# Substitutions in an antibody Fv designed against ubiquitin

Target, ubiquitin: MYITVTVDMNRYSGKRFDLRLSDQYTAKKVIDLVWGIEKLEVPRRDGSWIRVQNKETHVYGSQILAERGVTNGDRLEIL

Starting Fv, numbered sequentially along each chain: VH: QVQLVQSGAEVKKPGSSVKVSCKAFGGTLSELEISWVRQAPGQGLEWMGRIVSEVDFKNYAQKFQGRVTLIADKSTNTAYMELSSLRSEDTAVYYCAGVDIDSLYYSLRIWGQGTMVTVSS VL: DIQMTQSPSSLSASVGDRVTITCRASQGNTKNLAWYQQKPEKAPKSLIYAASNLRSGVPSRFSGSGSGTDFTLTISSLQPEDFATYYCQQYYGGRVTFGGGTKVEIK

In silico complex, binder last:
């Protein structure tokens, strides 16, 4: 299922933007897409960590967004 | 090898809109980021905006904000650029061009053949 | 927005000449810069990405250098097929900017 989430890049570019993604994506896939969209030259941090700000939970590595309770409207901070 | 094939030339009146299509062959649009670039006769290249169809991400050059709309239709493997409130200075060749979605470097590797849009009263 | 100043706007050269084209960005300190070749009535063709990396099939007489705000395209020994217009293009902050172009003409 496709969901719309807000990606918060406050630790990197400072930008915030919405993406429509598959809820079957892994945390790593989301981070790789964001790096590609922003063309960030800094290396990704190990572990592919995402904070789900509005739920105070995390999704990381190969964990699937839907299986970690990420749903439409969630706010994802890339760590 | 991915190819981008654009719609045919158009002649438009001032104040109207144009919608140029860009169909991908030999690959899926979801694997590409598409930029739209125009070139007025005898002039240089001018970037208009970009779209990442996989996640419906778009952004536009300031000059075109409010007049340009970028669309991707995954079901037809086609990207579109719609430019509204046309003026004579919008007369140009309009290109779609692609960057692989996973590339960290922004280089437009794949270009459509261009679509001539003529705006005349 | 980033402004790209490309120099010269045109030049005349002979086959065998060394040709140098420069681009200066108003902002940026990345190597996310590309070079394109465009012949009349044709779409541009990608030559170089990431400031210095040649695209597959591009002759080794083409080279790119630079970082930050100053970038250079060099053709070490100009060939007849190299008479064209060349554009630099920077990506910075989510935006794409082209230089004004350099027309390389036969002397």
């Amino acid at each position: 299922m496709y969901i719309t989430v807000t990606v918060d890049m406050n630790r990197y570019s400072g930008k915030r933007f919405d993406l429509r993604l598959s809820d079957q994506y892994t945390a790593k896939k989301v981070i790789d897409l964001v790096w590609g969209i922003e063309k960030l030259e800094v290396p990704r941090r190990d572990g592919s960590w995402i904070r789900v700000q509005n739920k105070e939970t995390h999704v990381y590595g190969s964990q699937i967004l839907a299986e970690r309770g990420v749903t439409n409207g969630d706010r994802l901070e890339i760590l | 090898q991915v190819q981008l094939v654009q719609s045919g030339a158009e002649v438009k009146k001032p104040g109207s809109s144009v919608k140029v299509s860009c169909k991908a062959f030999g690959g899926t649009l979801s694997e590409l980021e598409i930029s739209w670039v125009r070139q007025a006769p005898g002039q240089g290249l001018e970037w208009m905006g970009r779209i990442v169809s996989e996640v419906d991400f778009k952004n536009y050059a300031q000059k075109f904000q409010g007049r340009v709309t970028l669309i991707a239709d995954k079901s037809t493997n086609t990207a579109y650029m719609e430019l509204s409130s046309l003026r004579s200075e919008d007369t140009a060749v309009y290109y779609c061009a692609g960057v692989d979605i996973d590339s960290l470097y922004y280089s437009l590797r794949i270009w459509g053949q261009g679509t001539m849009v003529t705006v005349s009263s | 927005d980033i402004q790209m100043t490309q120099s010269p706007s045109s030049l005349s050269a002979s086959v065998g000449d060394r040709v140098t084209i420069t681009c200066r960005a108003s902002q940026g300190n990345t190597k996310n810069l590309a070079w394109y070749q465009q012949k009349p009535e044709k779409a541009p063709k990608s030559l170089i990405y990431a400031a210095s990396n040649l695209r597959s099939g591009v002759p080794s007489r083409f080279s790119g250098s630079g970082s930050g705000t100053d970038f250079t395209l060099t053709i070490s020994s100009l060939q007849p097929e190299d008479f064209a217009t060349y554009y630099c293009q920077q990506y910075y902050g989510g935006r794409v900017t082209f230089g004004g172009g350099t027309k390389v003409e036969i002397k």

All structures and outcomes were computational predictions, and none was measured in an assay.

## Variant 1

With VH phenylalanine 57 to tryptophan and VH tyrosine 105 to arginine, binding to the target probably deteriorated. In the baseline, Phe57 of CDR-H2 packed against target Phe17, Leu19 and Ile37, while Tyr105 of CDR-H3 only grazed target Lys39. The variant could not be placed reliably. A larger ring may have crowded the hydrophobic patch, or arginine may have repelled the lysine.

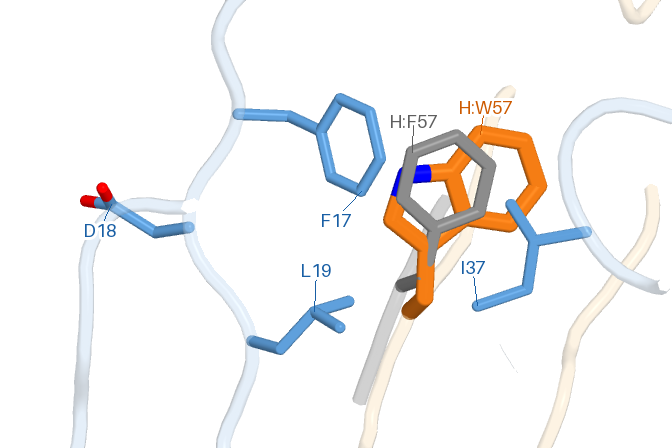
VH phenylalanine 57 to tryptophan near target Phe17, Leu19 and Ile37, with the old side chain gray, the new orange and the target blue. These views use one predicted model apiece and draw its polar contacts as dashes; a bond that most other predictions lack is treated as absent in the text.

## Variant 2

The model indicated that VH valine 55 to leucine with VH aspartate 56 to glycine weakened the interface. In CDR-H2, Val55 had packed against target Leu19 and formed a backbone-to-backbone hydrogen bond with target Arg20, which Asp56 touched lightly. No dependable pose emerged. A longer side chain or a more flexible loop could have disturbed this pairing with the target strand.

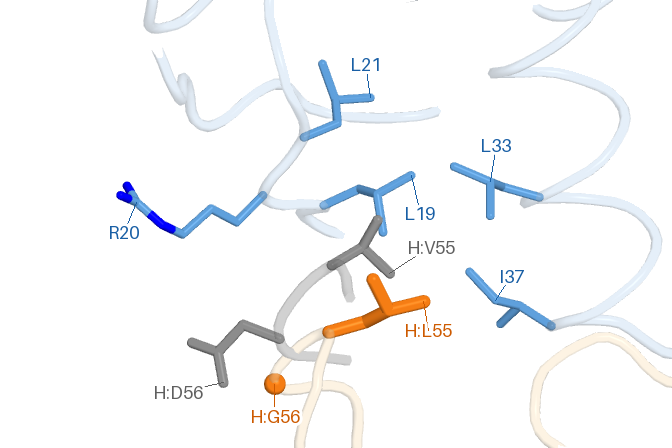
VH valine 55 to leucine and aspartate 56 to glycine near target Leu19, Arg20 and Leu21.

## Variant 3

With VL lysine 31 to arginine and VL glycine 94 to methionine, the Fv was expected to bind better. Position 31 in CDR-L1 only brushed target Glu41 before and after. In CDR-L3, Met94 packed against target Lys15 and Glu38, where glycine had scarcely reached Lys15. This packing plausibly outweighed the loss of a hydrogen bond from the VL Gly93 backbone to Lys15, although neither substitution was tested alone. Both entered the baseline.

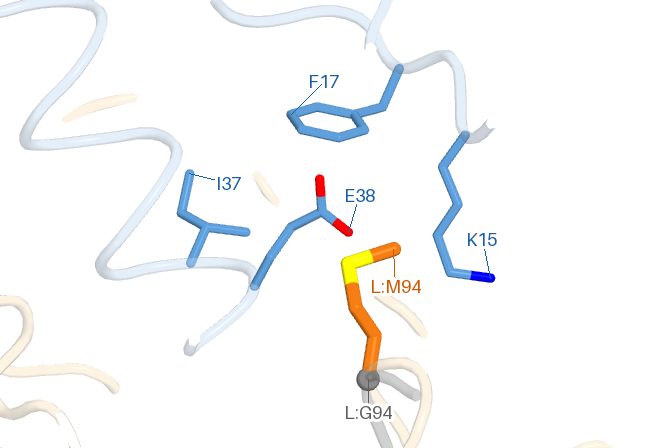
VL glycine 94 to methionine near target Lys15, Phe17 and Glu38.

## Variant 4

Introducing VL threonine 30 to histidine greatly decreased predicted affinity. Thr30 of CDR-L1 had hydrogen bonded to Glu41 in a target loop, and the variant's binding mode was uncertain. The bulkier imidazole probably could not reproduce the fit of the small threonine.

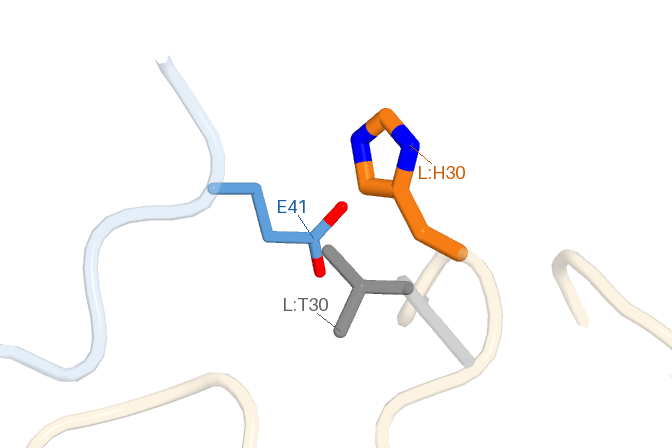
VL threonine 30 to histidine near target Glu41, overlaid on the baseline pose.

## Variant 5

VH arginine 50 to tyrosine with VL glycine 93 to alanine weakened predicted binding. Arg50 of CDR-H2 had hydrogen bonded to the backbone of target Ile37, whereas Gly93 lay at the margin of target Lys15. The model found no convincing pose. Loss of the arginine's bond was a plausible cause, but the alanine could also have contributed.

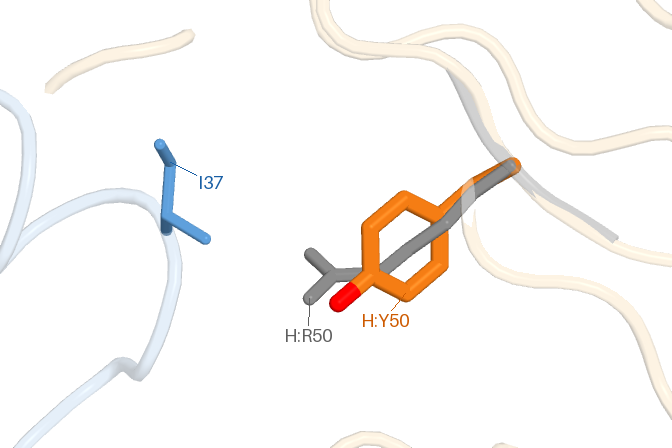
VH arginine 50 to tyrosine near target Ile37, overlaid on the baseline pose.

## Variant 6

After VL threonine 30 to histidine and VL tyrosine 91 to glutamine, modelled binding deteriorated sharply. Tyr91 of CDR-L3 had packed against target Glu38 and Lys39 and hydrogen bonded to the Ile37 backbone, while Thr30 had bonded to target Glu41. The new contacts could not be established. Because His30 alone had caused a large predicted loss, the cost of removing the aromatic ring remained unknown.

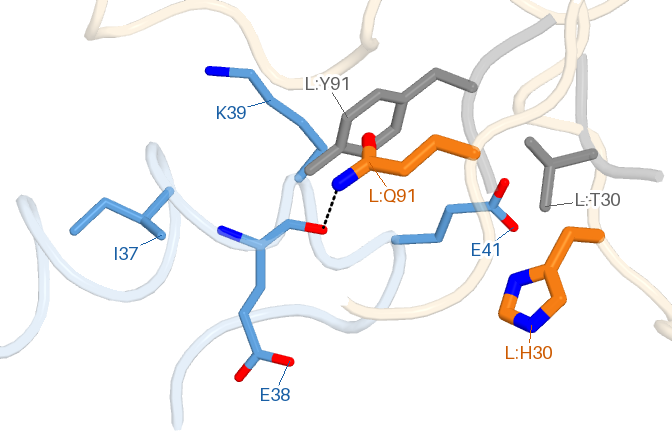
VL tyrosine 91 to glutamine and threonine 30 to histidine near target Ile37, Glu38, Lys39 and Glu41.

## Variant 7

For VH arginine 50 to glutamate, binding probably deteriorated severely. No trustworthy pose was obtained. Arginine can donate a hydrogen bond to a backbone carbonyl, as it presumably did at target Ile37, whereas the shorter, negatively charged glutamate cannot.

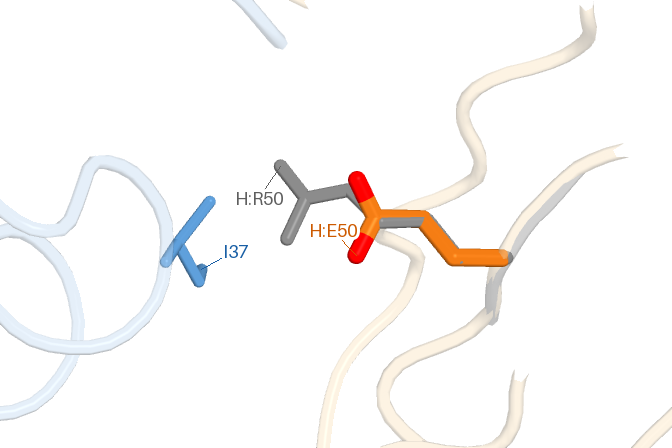
VH arginine 50 to glutamate near target Ile37, overlaid on the baseline pose.

## Variant 8

According to the model, VL tyrosine 91 to phenylalanine strengthened the interface. The ring still packed against target Glu38 and Lys39, but the hydrogen bond to the Ile37 backbone disappeared. That bond may not have repaid the cost of stripping water from the hydroxyl. Phe91 joined the baseline.

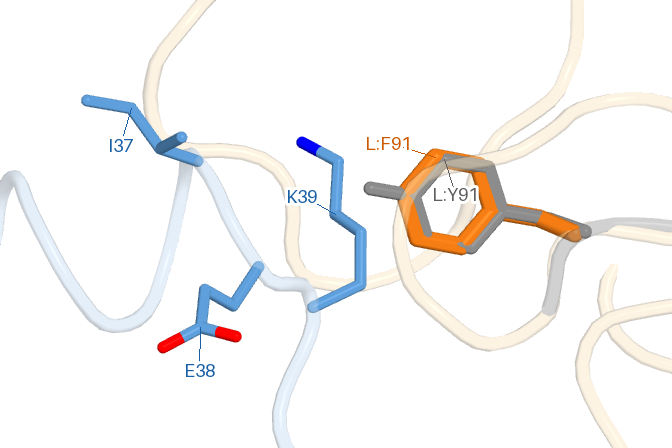
VL tyrosine 91 to phenylalanine near target Ile37, Glu38 and Lys39.

## Variant 9

With VH phenylalanine 57 to leucine and VL arginine 31 to tyrosine, the Fv was expected to bind far worse. Phe57 had covered target Phe17, Leu19 and Ile37, while Arg31 made only slight contact with target Glu41. The variant's placement was unreliable. Leucine may have underfilled the patch, although losing a positive charge near the glutamate could also have mattered.

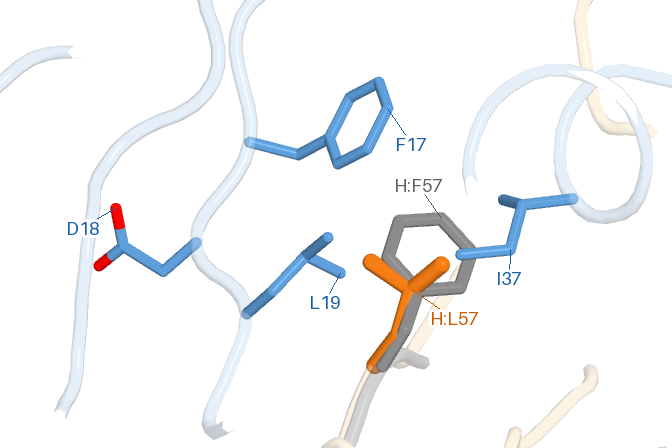
VH phenylalanine 57 to leucine near target Phe17, Leu19 and Ile37, overlaid on the baseline pose.

## Variant 10

Introducing VL asparagine 29 to tyrosine and VL methionine 94 to valine decreased computed affinity. Position 29 in CDR-L1 stayed peripheral to target Glu41. Val94 still packed against target Lys15 and Glu38 but missed Phe17, which Met94 reached in this baseline. The shorter reach offered a likely explanation, though it was not tested separately.

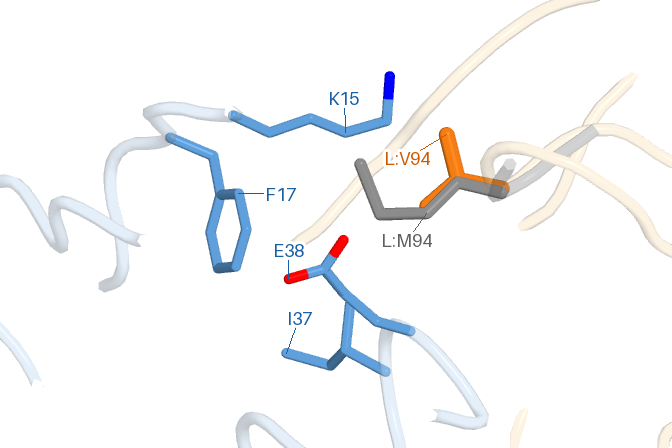
VL methionine 94 to valine near target Lys15, Phe17 and Glu38.

## Variant 11

VH isoleucine 101 to leucine with VL phenylalanine 91 to tyrosine weakened predicted binding. Ile101 of CDR-H3 had lightly touched target Leu33, Gly36 and Lys39. In the variant, the backbones of Leu101 and VH Asp100 hydrogen bonded to Lys39, and Tyr91 kept the ring packing and regained its bond to target Ile37. The added bonds did not explain the decline, which was consistent with the preference for Phe91 in variant 8. Leucine's share was unresolved.

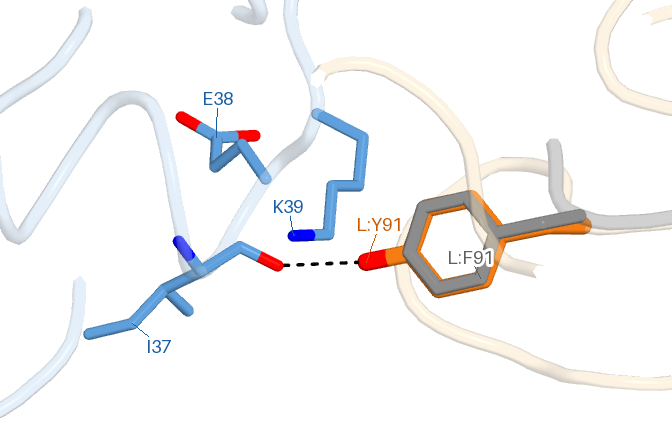
VL phenylalanine 91 to tyrosine near target Ile37, Glu38 and Lys39.

## Variant 12

After VH threonine 28 to serine, modelled binding remained comparable. Neither residue at this CDR-H1 position made a persistent target contact, so the methyl group probably mattered little. The baseline kept threonine.

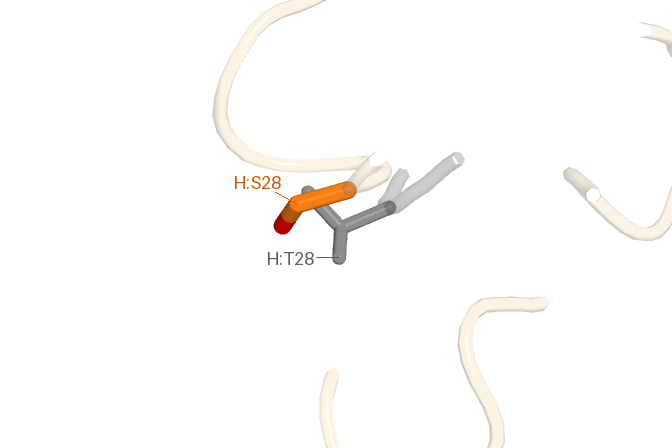
VH threonine 28 to serine, with no target residue close enough to be drawn.

## Variant 13

For VH glutamate 54 to isoleucine, binding probably improved. Glu54 of CDR-H2 had hydrogen bonded to target Tyr25, whereas isoleucine made only glancing contacts with target Arg20, Tyr25 and Leu33. These hardly explained the gain, although a nonpolar residue may have suited the partly hydrophobic surroundings better than a charge. Ile54 was carried forward.

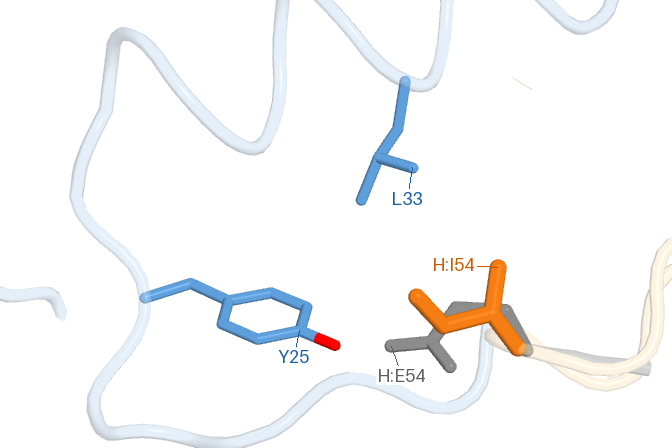
VH glutamate 54 to isoleucine near target Tyr25 and Leu33.

## Variant 14

The model suggested that VL threonine 30 to serine weakened the interface. Both residues hydrogen bonded to target Glu41, so the contacts did not account for the difference. Threonine's methyl group may have helped to orient the hydroxyl.

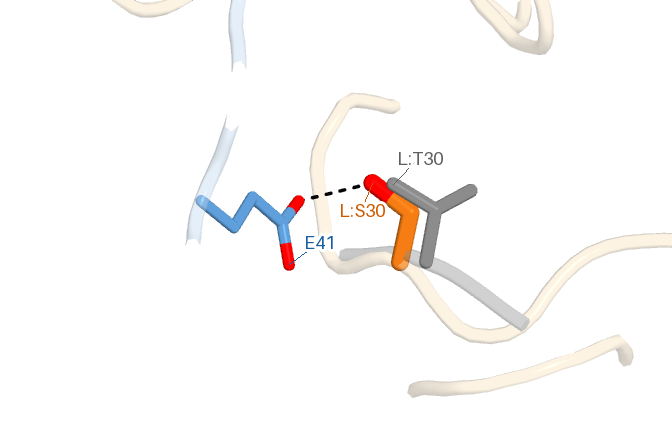
VL threonine 30 to serine near target Glu41.

## Variant 15

With VH serine 30 to aspartate and VL glycine 93 to asparagine, the Fv was expected to bind better. VH position 30, in CDR-H1, had no lasting target contact in either form. Asn93 hydrogen bonded to target Lys15, which glycine had only skimmed. This bond was the more evident explanation, but an indirect effect of aspartate was not excluded. Both substitutions entered the baseline.

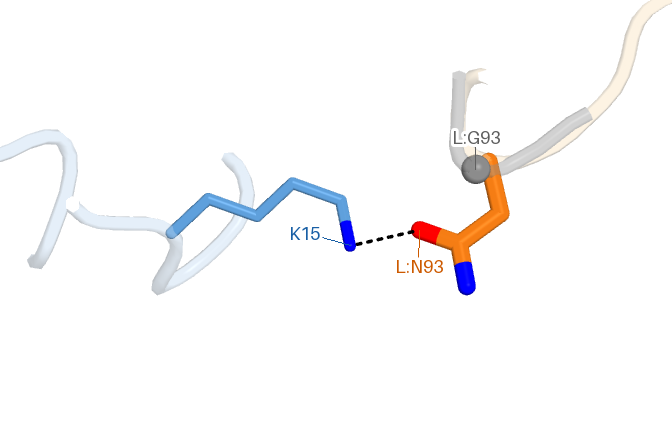
VL glycine 93 to asparagine near target Lys15.

## Variant 16

Introducing VH arginine 50 to glutamine and VL arginine 31 to asparagine greatly decreased predicted affinity. Arg50 had bonded to the target Ile37 backbone, and Arg31 had sat at the edge of target Glu41. The pose was left unresolved. Glutamine can donate hydrogen bonds but lacks arginine's reach and charge, which may explain the loss, although Asn31 could have contributed.

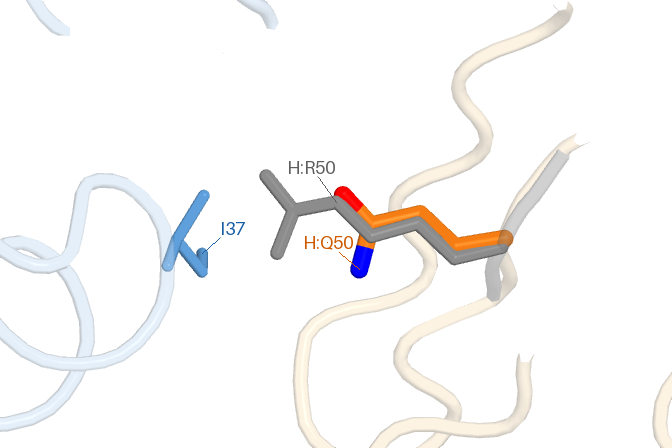
VH arginine 50 to glutamine near target Ile37, overlaid on the baseline pose.

## Final design and target preferences

Variant 15 was the best design overall: VH: QVQLVQSGAEVKKPGSSVKVSCKAFGGTLDELEISWVRQAPGQGLEWMGRIVSIVDFKNYAQKFQGRVTLIADKSTNTAYMELSSLRSEDTAVYYCAGVDIDSLYYSLRIWGQGTMVTVSS VL: DIQMTQSPSSLSASVGDRVTITCRASQGNTRNLAWYQQKPEKAPKSLIYAASNLRSGVPSRFSGSGSGTDFTLTISSLQPEDFATYYCQQFYNMRVTFGGGTKVEIK

It carried VH Asp30 and Ile54 and VL Arg31, Phe91, Asn93 and Met94. Its predicted binding was far better than that of the starting Fv, and its interface was modelled with confidence.

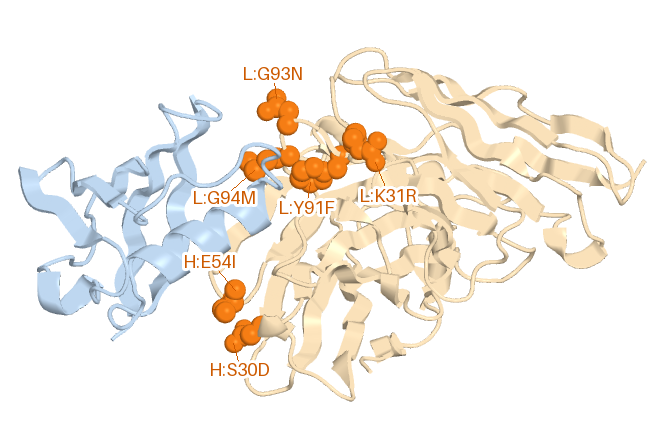
The final complex, with the target pale blue, the Fv pale orange and side chains differing from the start as orange spheres.

The predictions favored hydrophobic cover of target Phe17, Leu19, Leu21 and Ile37, supplied by VH Val52, Val55 and Phe57, with the Val55 backbone paired to target Arg20. Beside these, isoleucine was preferred to glutamate at VH 54. Around target Glu38 and Lys39, the predictions favored a ring without a hydroxyl at VL 91 and, less certainly, a long nonpolar side chain at VL 94. VH Leu104 also packed against target Trp35, though it was never varied.

The favored polar partners were VH Arg50 for the target Ile37 backbone, VL Thr30 for target Glu41 and probably VL Asn93 for target Lys15. Target Lys39 formed a salt bridge with VH Glu33 and a hydrogen bond with the VH Ser103 backbone, both untested by substitution.

The predictions argued against replacing VH Arg50 or VL Thr30 and, from paired substitutions only, against resizing VH Phe57 or Val55. They also discouraged pursuing hydrogen bonds for their own sake, since removing one at VL 91 or VH 54 improved modelled binding.